The target is an FHA domain-containing protein from an unclassified member of the Acidobacteriota, possibly just one domain of a longer chain. The site in question spans several of its strands and the loops beside them, and mixes hydrophobic side chains with charged ones. The binder is a nanobody, numbered sequentially along its chain rather than by an antibody scheme. All structures and binding outcomes here are computed predictions, and none has been measured.

The target sequence: MTITITVTKGGPSSPLVYQLTQARTSIGRAGGGADIEIDDPQVSALHCAVGVTQDMVRLCDLDSANGTYLNGERVEAAELEHLTEFCLGSTWLVVTIVPKHFNVSENSI

The starting nanobody: QVQLVESGGGLVQAGGSLRLSCAASGSTSNIVKNGWYRQAPGKERELVAAIFSDGEPIYYADSVKGRFTISRDNAKNTVYLQMNSLKPEDTAVYYCAARDKVTGERYWGQGTQVTVSS

The predicted pose of the binder on its target:
Amino acid sequence: MTITITVTKGGPSSPLVYQLTQARTSIGRAGGGADIEIDDPQVSALHCAVGVTQDMVRLCDLDSANGTYLNGERVEAAELEHLTEFCLGSTWLVVTIVPKHFNVSENSI
Amino acid sequence: QVQLVESGGGLVQAGGSLRLSCAASGSTSNIVKNGWYRQAPGKERELVAAIFSDGEPIYYADSVKGRFTISRDNAKNTVYLQMNSLKPEDTAVYYCAARDKVTGERYWGQGTQVTVSS
């Protein structure tokens, strides 16, 4: 699978795109040492993590102060699908999940 | 309502190993994840490792990567922390935690002391 996280602060600024290359990727406030750093004071230093297995992408809150939100609902953990949106503080994130097999097939046309 | 009981702490020399256990009882069917935290005197509590209820690890703190392993035995409803190559800096009270996905409730054990002597 090719997995990206696109970070959009709620304004017209250009989004930042991160390709996930690890089994476990942490997300948190800038300066807190997480793998993906968010410039948002409402985000905890260690806010959540994204876990990648062969078949599955999962989001897990790591006891954040303000919570992790999927489709407007607070979640402790959830499976992510292609184009799932989630929110940390005032920051919106979108996951894209493209199977490598499908990538090869689509590109050959 | 969920009760968590930690065991396996104690005194060990640097370079040694300990295995912590966290046995869960009560209404555990909605637990989505478990974690191990530690708190040394005068320091803030820190997350050490976390695991999904299906046994897939979620997180390890940088200070313990390669030395500690979190695991789960679903048949015994028990979460483990295998701690190898222990250092004096690992001295702390270790707490097991669980989170219920339906209620949002977080449960803590009472803690187990780990002391690593040089």
């Amino acid at each position: 699978m090719t997995i990206t996280i696109t970070v959009t602060k709620g304004g017209p600024s250009s989004p930042l795109v991160y390709q996930l290359t690890q089994a476990r990727t942490s997300i948190g406030r800038a300066g807190g040492g997480a793998d993906i750093e968010i410039d948002d004071p409402q985000v905890s230093a260690l806010h959540c993590a994204v876990g990648v297995t062969q078949d599955m992408v999962r989001l897990c809150d790591l006891d954040s102060a303000n919570g992790t939100y999927l489709n407007g609902e607070r979640v402790e953990a959830a499976e992510l699908e292609h184009l799932t949106e989630f929110c940390l503080g005032s920051t919106w994130l979108v996951v894209t999940i493209v199977p490598k097999h499908f990538n090869v097939s689509e590109n050959s046309i | 309502q969920v009760q968590l009981v930690e065991s396996g702490g104690g005194l060990v020399q640097a370079g040694g190993s300990l295995r912590l256990s966290c046995a869960a009882s009560g209404s555990t069917s909605n637990i989505v994840k478990n974690g191990w935290y530690r708190q040394a005197p005068g320091k803030e509590r820190e997350l050490v490792a976390a695991i999904f209820s299906d046994g897939e690890p979620i997180y390890y703190a940088d200070s313990v990567k390669g030395r500690f392993t979190i695991s789960r035995d679903n048949a015994k409803n028990t979460v483990y922390l295998q701690m190898n190559s222990l250092k004096p800096e690992d001295t702390a009270v270790y707490y097991c935690a669980a989170r219920d996905k339906v209620t949002g409730e977080r449960y803590w054990g009472q803690g187990t002391q780990v002391t690593v002597s040089s």

In the starting model, the binder's CDR2 lies across the target's Cys60, Leu46 and Leu62 and reaches its Arg58. Binder Lys33 in CDR1 and Arg99 and Arg106 in CDR3 form salt bridges with an acidic patch made of target Asp63 and Glu76. Each mutant makes a single edit to the working design, meaning the best one so far, and is compared with it.

We begin with phenylalanine 52 to asparagine, in CDR2, where the ring rests against the target's Arg58 and Cys60. Predicted affinity worsens sharply. The mutant has no reliable docked position, so its contacts can't be read. A small polar amide probably cannot replace the broad nonpolar surface that the ring lays over those residues.

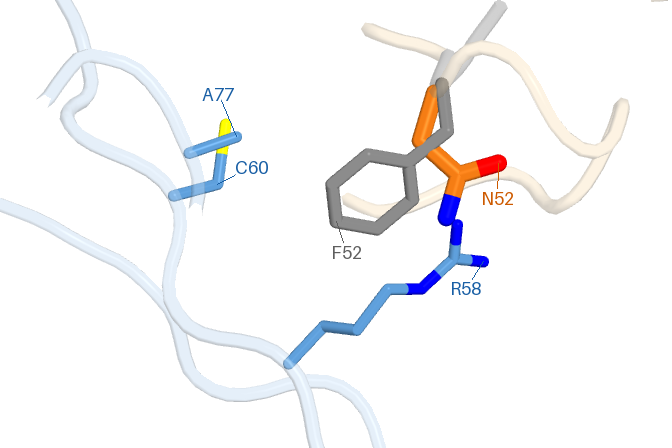
Phenylalanine 52 to asparagine, overlaid on the working design's pose, with the old side chain gray, the new one orange, and target Arg58, Cys60 and Ala77 blue. The close-ups each come from a single predicted structure, whose polar contacts are dashed; the description keeps to bonds found in a majority of the models.

Isoleucine 58 to proline alters another CDR2 residue that leans on target Cys60. There is reason to expect much weaker binding, and the model cannot place this mutant with confidence. Proline restricts the backbone and lacks an amide hydrogen, so it may distort this stretch of the binder as well as give up the packing.

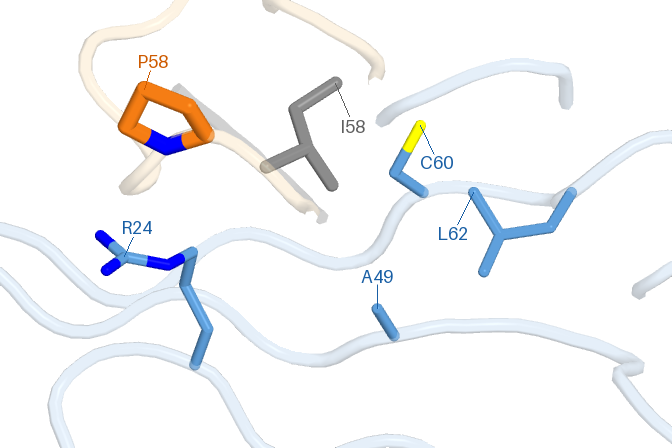
Isoleucine 58 to proline, overlaid on the working design's pose near target Ala49, Cys60 and Leu62.

Glutamate 56 to histidine replaces a CDR2 acid that lies against target Thr53. The edit is a predicted loss for binding, plain though not drastic, and the pose becomes uncertain. With target Arg58 nearby, the negative charge may be useful even without a direct salt bridge.

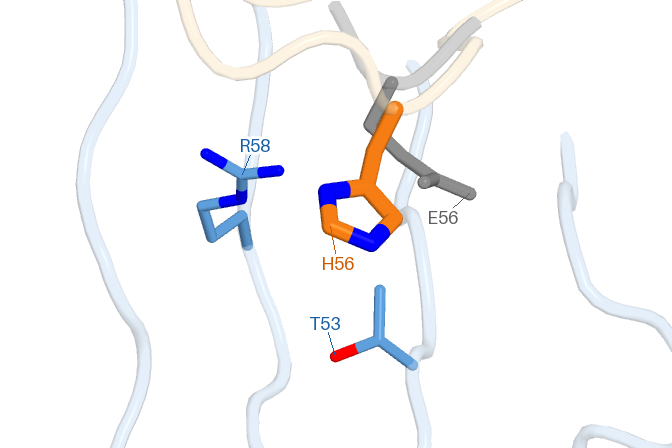
Glutamate 56 to histidine, with target Thr53 and Arg58.

Tyrosine 59 to methionine takes the CDR2 ring that covers the target's Leu46 and Leu62 and swaps it for a flexible chain. In the prediction, this is a large regression from the working design, with no trustworthy binding geometry. Methionine is hydrophobic, but it likely lacks the flat, rigid face that lets tyrosine span both leucines.

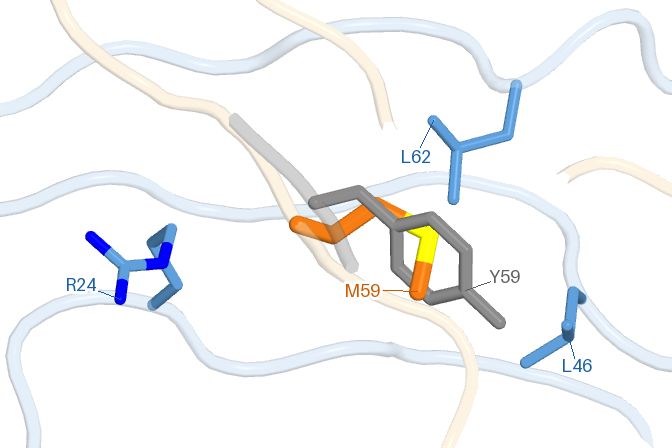
Tyrosine 59 to methionine, with target Arg24, Leu46 and Leu62.

Isoleucine 58 to tyrosine puts an aromatic ring where the binder touches target Cys60. The mutation severely compromises modelled affinity, and no convincing complex emerges. The likely trouble is bulk, since a ring needs considerably more room than isoleucine and could hold the two surfaces apart.

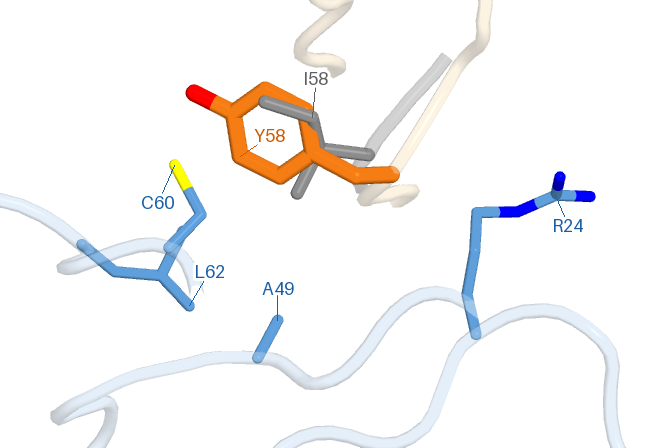
Isoleucine 58 to tyrosine, with target Arg24, Ala49, Cys60 and Leu62.

Isoleucine 58 to glutamate brings a negative charge to that same contact with target Cys60. The expected effect on affinity is strongly detrimental, and the docking is unresolved. A carboxylate pressed against a largely nonpolar spot would have to shed its water with little in return.

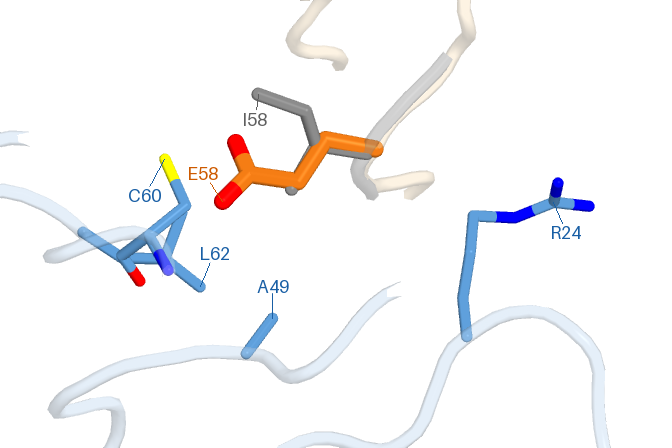
Isoleucine 58 to glutamate, overlaid on the working design's pose near target Arg24, Ala49 and Cys60.

Isoleucine 58 to glutamine offers target Cys60 a side chain shaped like glutamate but neutral. Computed affinity again falls a long way, without a dependable pose. Charge alone therefore can't explain the glutamate result, and the length or polarity the two share seems more to blame.

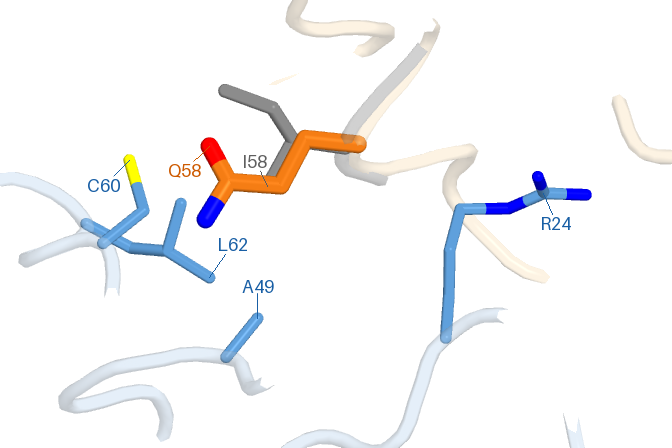
Isoleucine 58 to glutamine, overlaid on the working design's pose near target Ala49, Cys60 and Leu62.

Tyrosine 59 to leucine sets a branched aliphatic group in place of the ring over target Leu46 and Leu62. We can expect far weaker binding, and the model leaves the binder's position in doubt. Leucines often pack well together, but as with methionine, hydrophobicity seems insufficient without tyrosine's reach and shape.

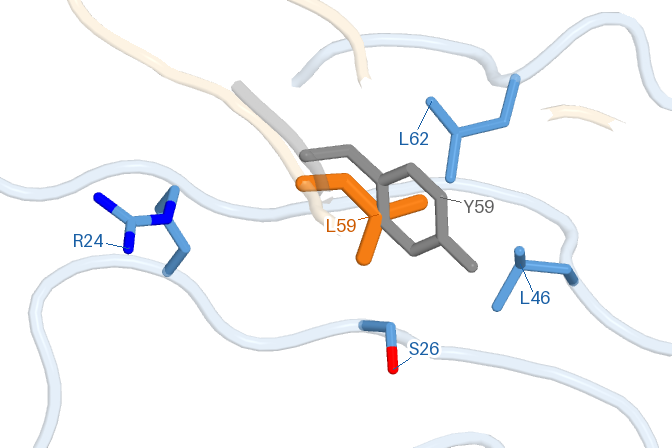
Tyrosine 59 to leucine, with target Ser26, Leu46 and Leu62.

Tyrosine 59 to arginine gives the same two target leucines a long, positively charged partner. This is a heavy loss for predicted binding, and it yields no contacts firm enough to interpret. Arginine has reach, but it removes the aromatic ring and would put charge by a hydrophobic patch, not far from the target's own Arg24.

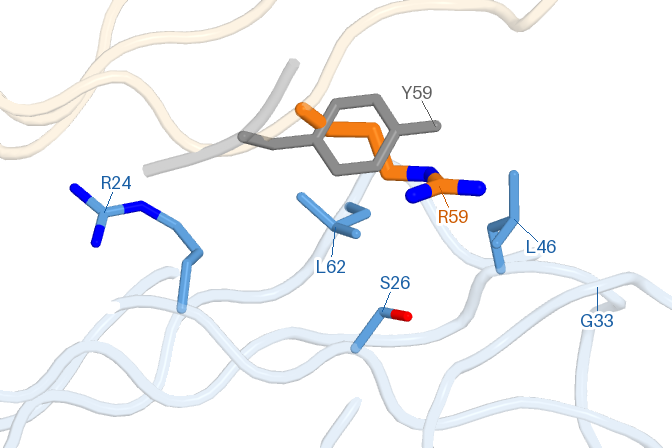
Tyrosine 59 to arginine, with target Arg24, Leu46 and Leu62.

Aspartate 54 to glutamate lengthens by one carbon the CDR2 acid that forms a salt bridge with target Arg58. The mutant is computed to fall far behind the working design, and it never settles into a clear pose. Since the charge is unchanged, geometry is the likelier cause: the shorter side chain may position the carboxylate precisely, or help shape the loop.

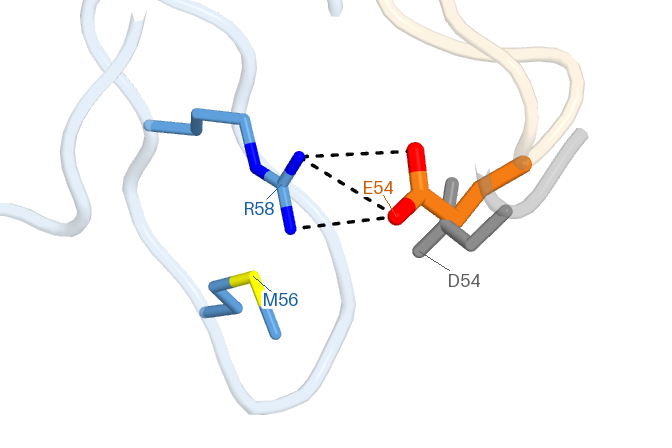
Aspartate 54 to glutamate, with target Met56 and Arg58.

Proline 57 to glutamine changes a CDR2 residue that only grazes target Arg24. The mutation badly undermines predicted affinity and leaves the complex poorly defined. So slight a contact doesn't explain the result. Proline's rigidity may instead be holding its neighbors in position against the target.

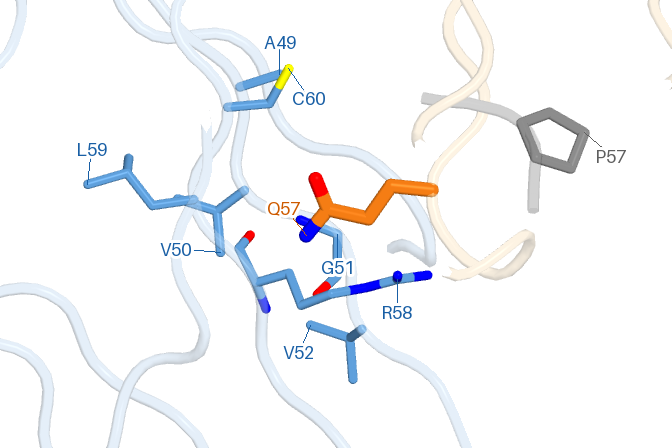
Proline 57 to glutamine, overlaid on the working design's pose near target Ala49, Gly51, Arg58 and Cys60.

Isoleucine 58 to threonine keeps a branch at the beta carbon, next to target Cys60, in a smaller side chain bearing a hydroxyl. The modelled effect on affinity is very harmful, and no credible pose is found. Threonine is unlikely to be too bulky, which points to its polar group as a poor match for this surface.

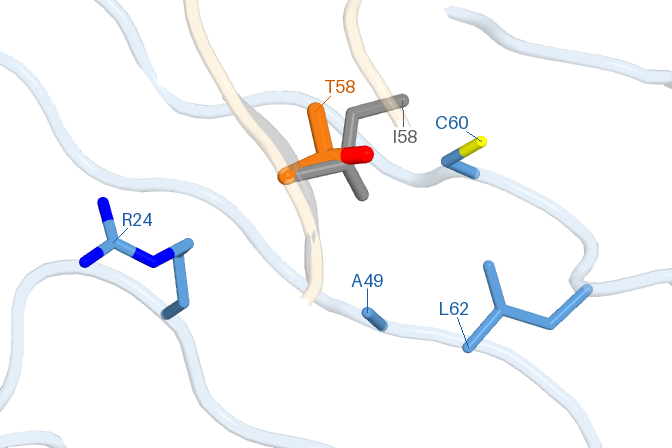
Isoleucine 58 to threonine, overlaid on the working design's pose near target Ala49, Cys60 and Leu62.

Aspartate 54 to glycine removes the side chain that pairs with target Arg58. Predicted affinity drops steeply, and how the binder would sit is unclear. Glycine can make no salt bridge and may loosen the loop. Together with the glutamate mutant, this suggests that the position needs both aspartate's charge and its length.

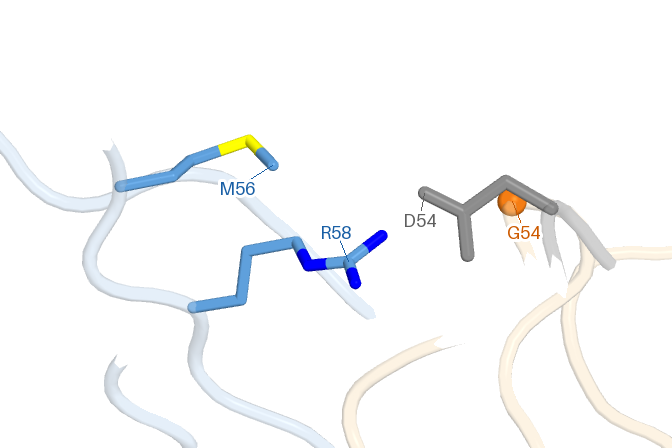
Aspartate 54 to glycine, overlaid on the working design's pose near target Met56 and Arg58.

Glycine 104 to histidine adds a side chain at a CDR3 position that has no consistent contact with the target. There is reason to expect plainly stronger binding, and this mutant becomes the working design. The new His104 lies against target Arg74 and Glu76 and forms a hydrogen bond with Glu76. A mostly neutral ring that can both pack and donate a hydrogen bond plausibly suits this oppositely charged pair. Binder Arg99 also ends up near target Arg74, a potential repulsion that the new contacts appear to outweigh.

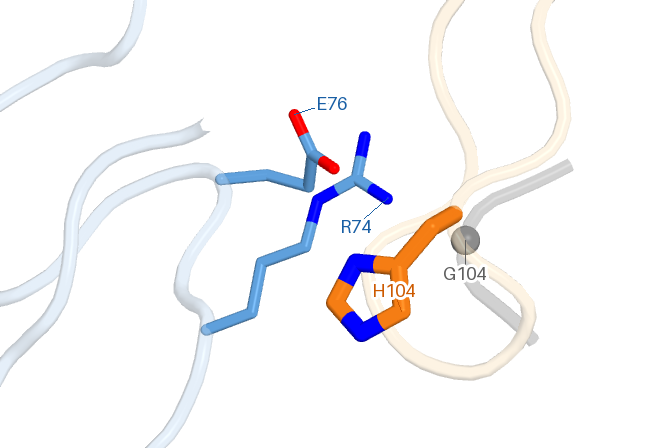
Glycine 104 to histidine, with target Arg74 and Glu76.

Isoleucine 58 to valine, made with His104 in place, trims one carbon from the side chain touching target Cys60. The edit is a clear gain for predicted binding and is carried into the working design. Val58 keeps the Cys60 contact and adds one with target Ala49, perhaps because the smaller group lets the surfaces sit closer. Valine has nearly the shape of threonine, with a methyl in place of the hydroxyl, so the position seems to favor something compact, branched and wholly nonpolar. The comparison is imperfect, because the other edits here were made without His104.

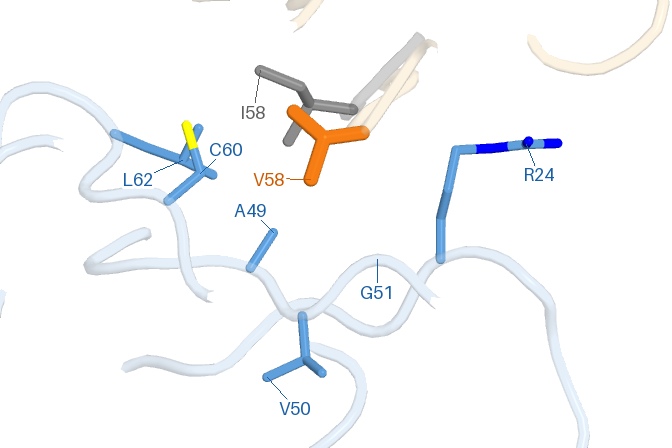
Isoleucine 58 to valine, with target Ala49, Val50, Gly51 and Cys60.

Glutamate 56 to aspartate shortens the binder acid lying against target Thr53. The prediction shows essentially no change from the working design, which keeps its glutamate. Asp56 gives up the Thr53 contact and forms a salt bridge with target Arg58, apparently an even trade. Both acids serve where histidine does less well, which suggests that charge matters more than length here.

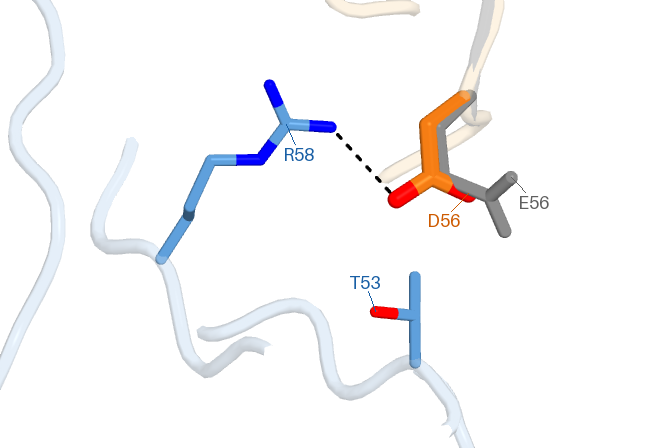
Glutamate 56 to aspartate, with target Thr53 and Arg58.

Phenylalanine 52 to proline removes a binder ring that, in the current working design, touches target Ala77 as well as Arg58 and Cys60. The mutation is expected to cost a great deal of affinity, and the model offers no assured pose. Like asparagine, proline is probably too small to cover this surface, and it may also strain the backbone at the start of the loop.

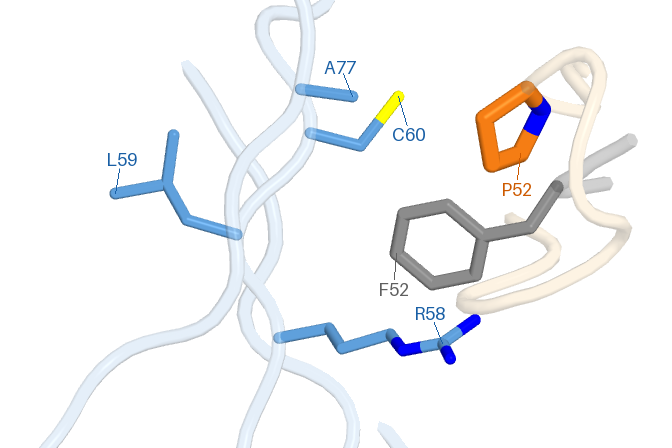
Phenylalanine 52 to proline, with target Arg58, Leu59, Cys60 and Ala77.

The best design overall carries two edits, glycine 104 to histidine and isoleucine 58 to valine. It is predicted to bind far better than the starting nanobody, and its interface is modelled with confidence.

Its sequence: QVQLVESGGGLVQAGGSLRLSCAASGSTSNIVKNGWYRQAPGKERELVAAIFSDGEPVYYADSVKGRFTISRDNAKNTVYLQMNSLKPEDTAVYYCAARDKVTHERYWGQGTQVTVSS

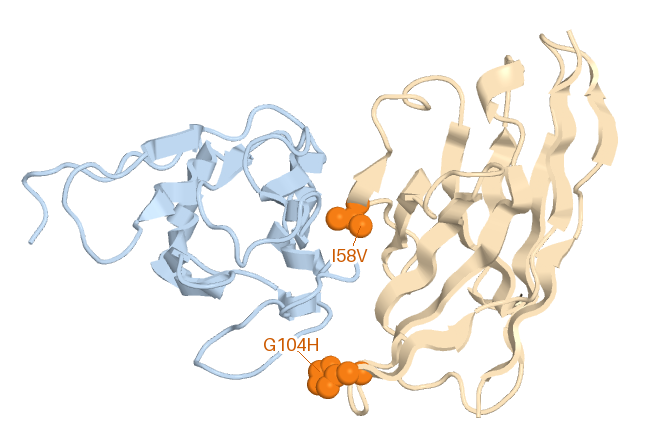
The whole final complex, with the target pale blue, the binder pale orange and the changed side chains, Val58 and His104, as orange spheres.

What the predictions favor against this target is a closely fitted CDR2 over the nonpolar part of the site. That means aromatic rings at binder positions 52 and 59: Phe52 over target Arg58, Cys60 and Ala77, and Tyr59 over target Ser26, Leu46 and Leu62. Between them, binder position 58 does best with a small, branched hydrophobic residue, valine, against target Ala49 and Cys60. Near target Arg58, the models prefer aspartate at binder position 54 and accept either acid at 56. Binder Pro57 is worth keeping, probably for the shape it gives the loop.

On the acidic side of the site, the favored design sets binder Lys33, Arg99 and Arg106 against target Asp61, Asp63 and Glu76, with His104 extending the interface across target Arg74 and Glu76. From the framework, binder Tyr37 hydrogen bonds to target Asp63 and binder Leu47 meets the two target leucines. Of these residues only His104 was tested by an edit, so the case for the others rests on their modelled contacts.

The predictions argue against replacing either aromatic ring with a nonaromatic side chain, putting bulk, polarity or proline at binder position 58, lengthening or removing the binder's Asp54 side chain, and giving up the acid at 56. In these models, the gains come from a very small adjustment to an existing contact and from a new side chain where the binder had none.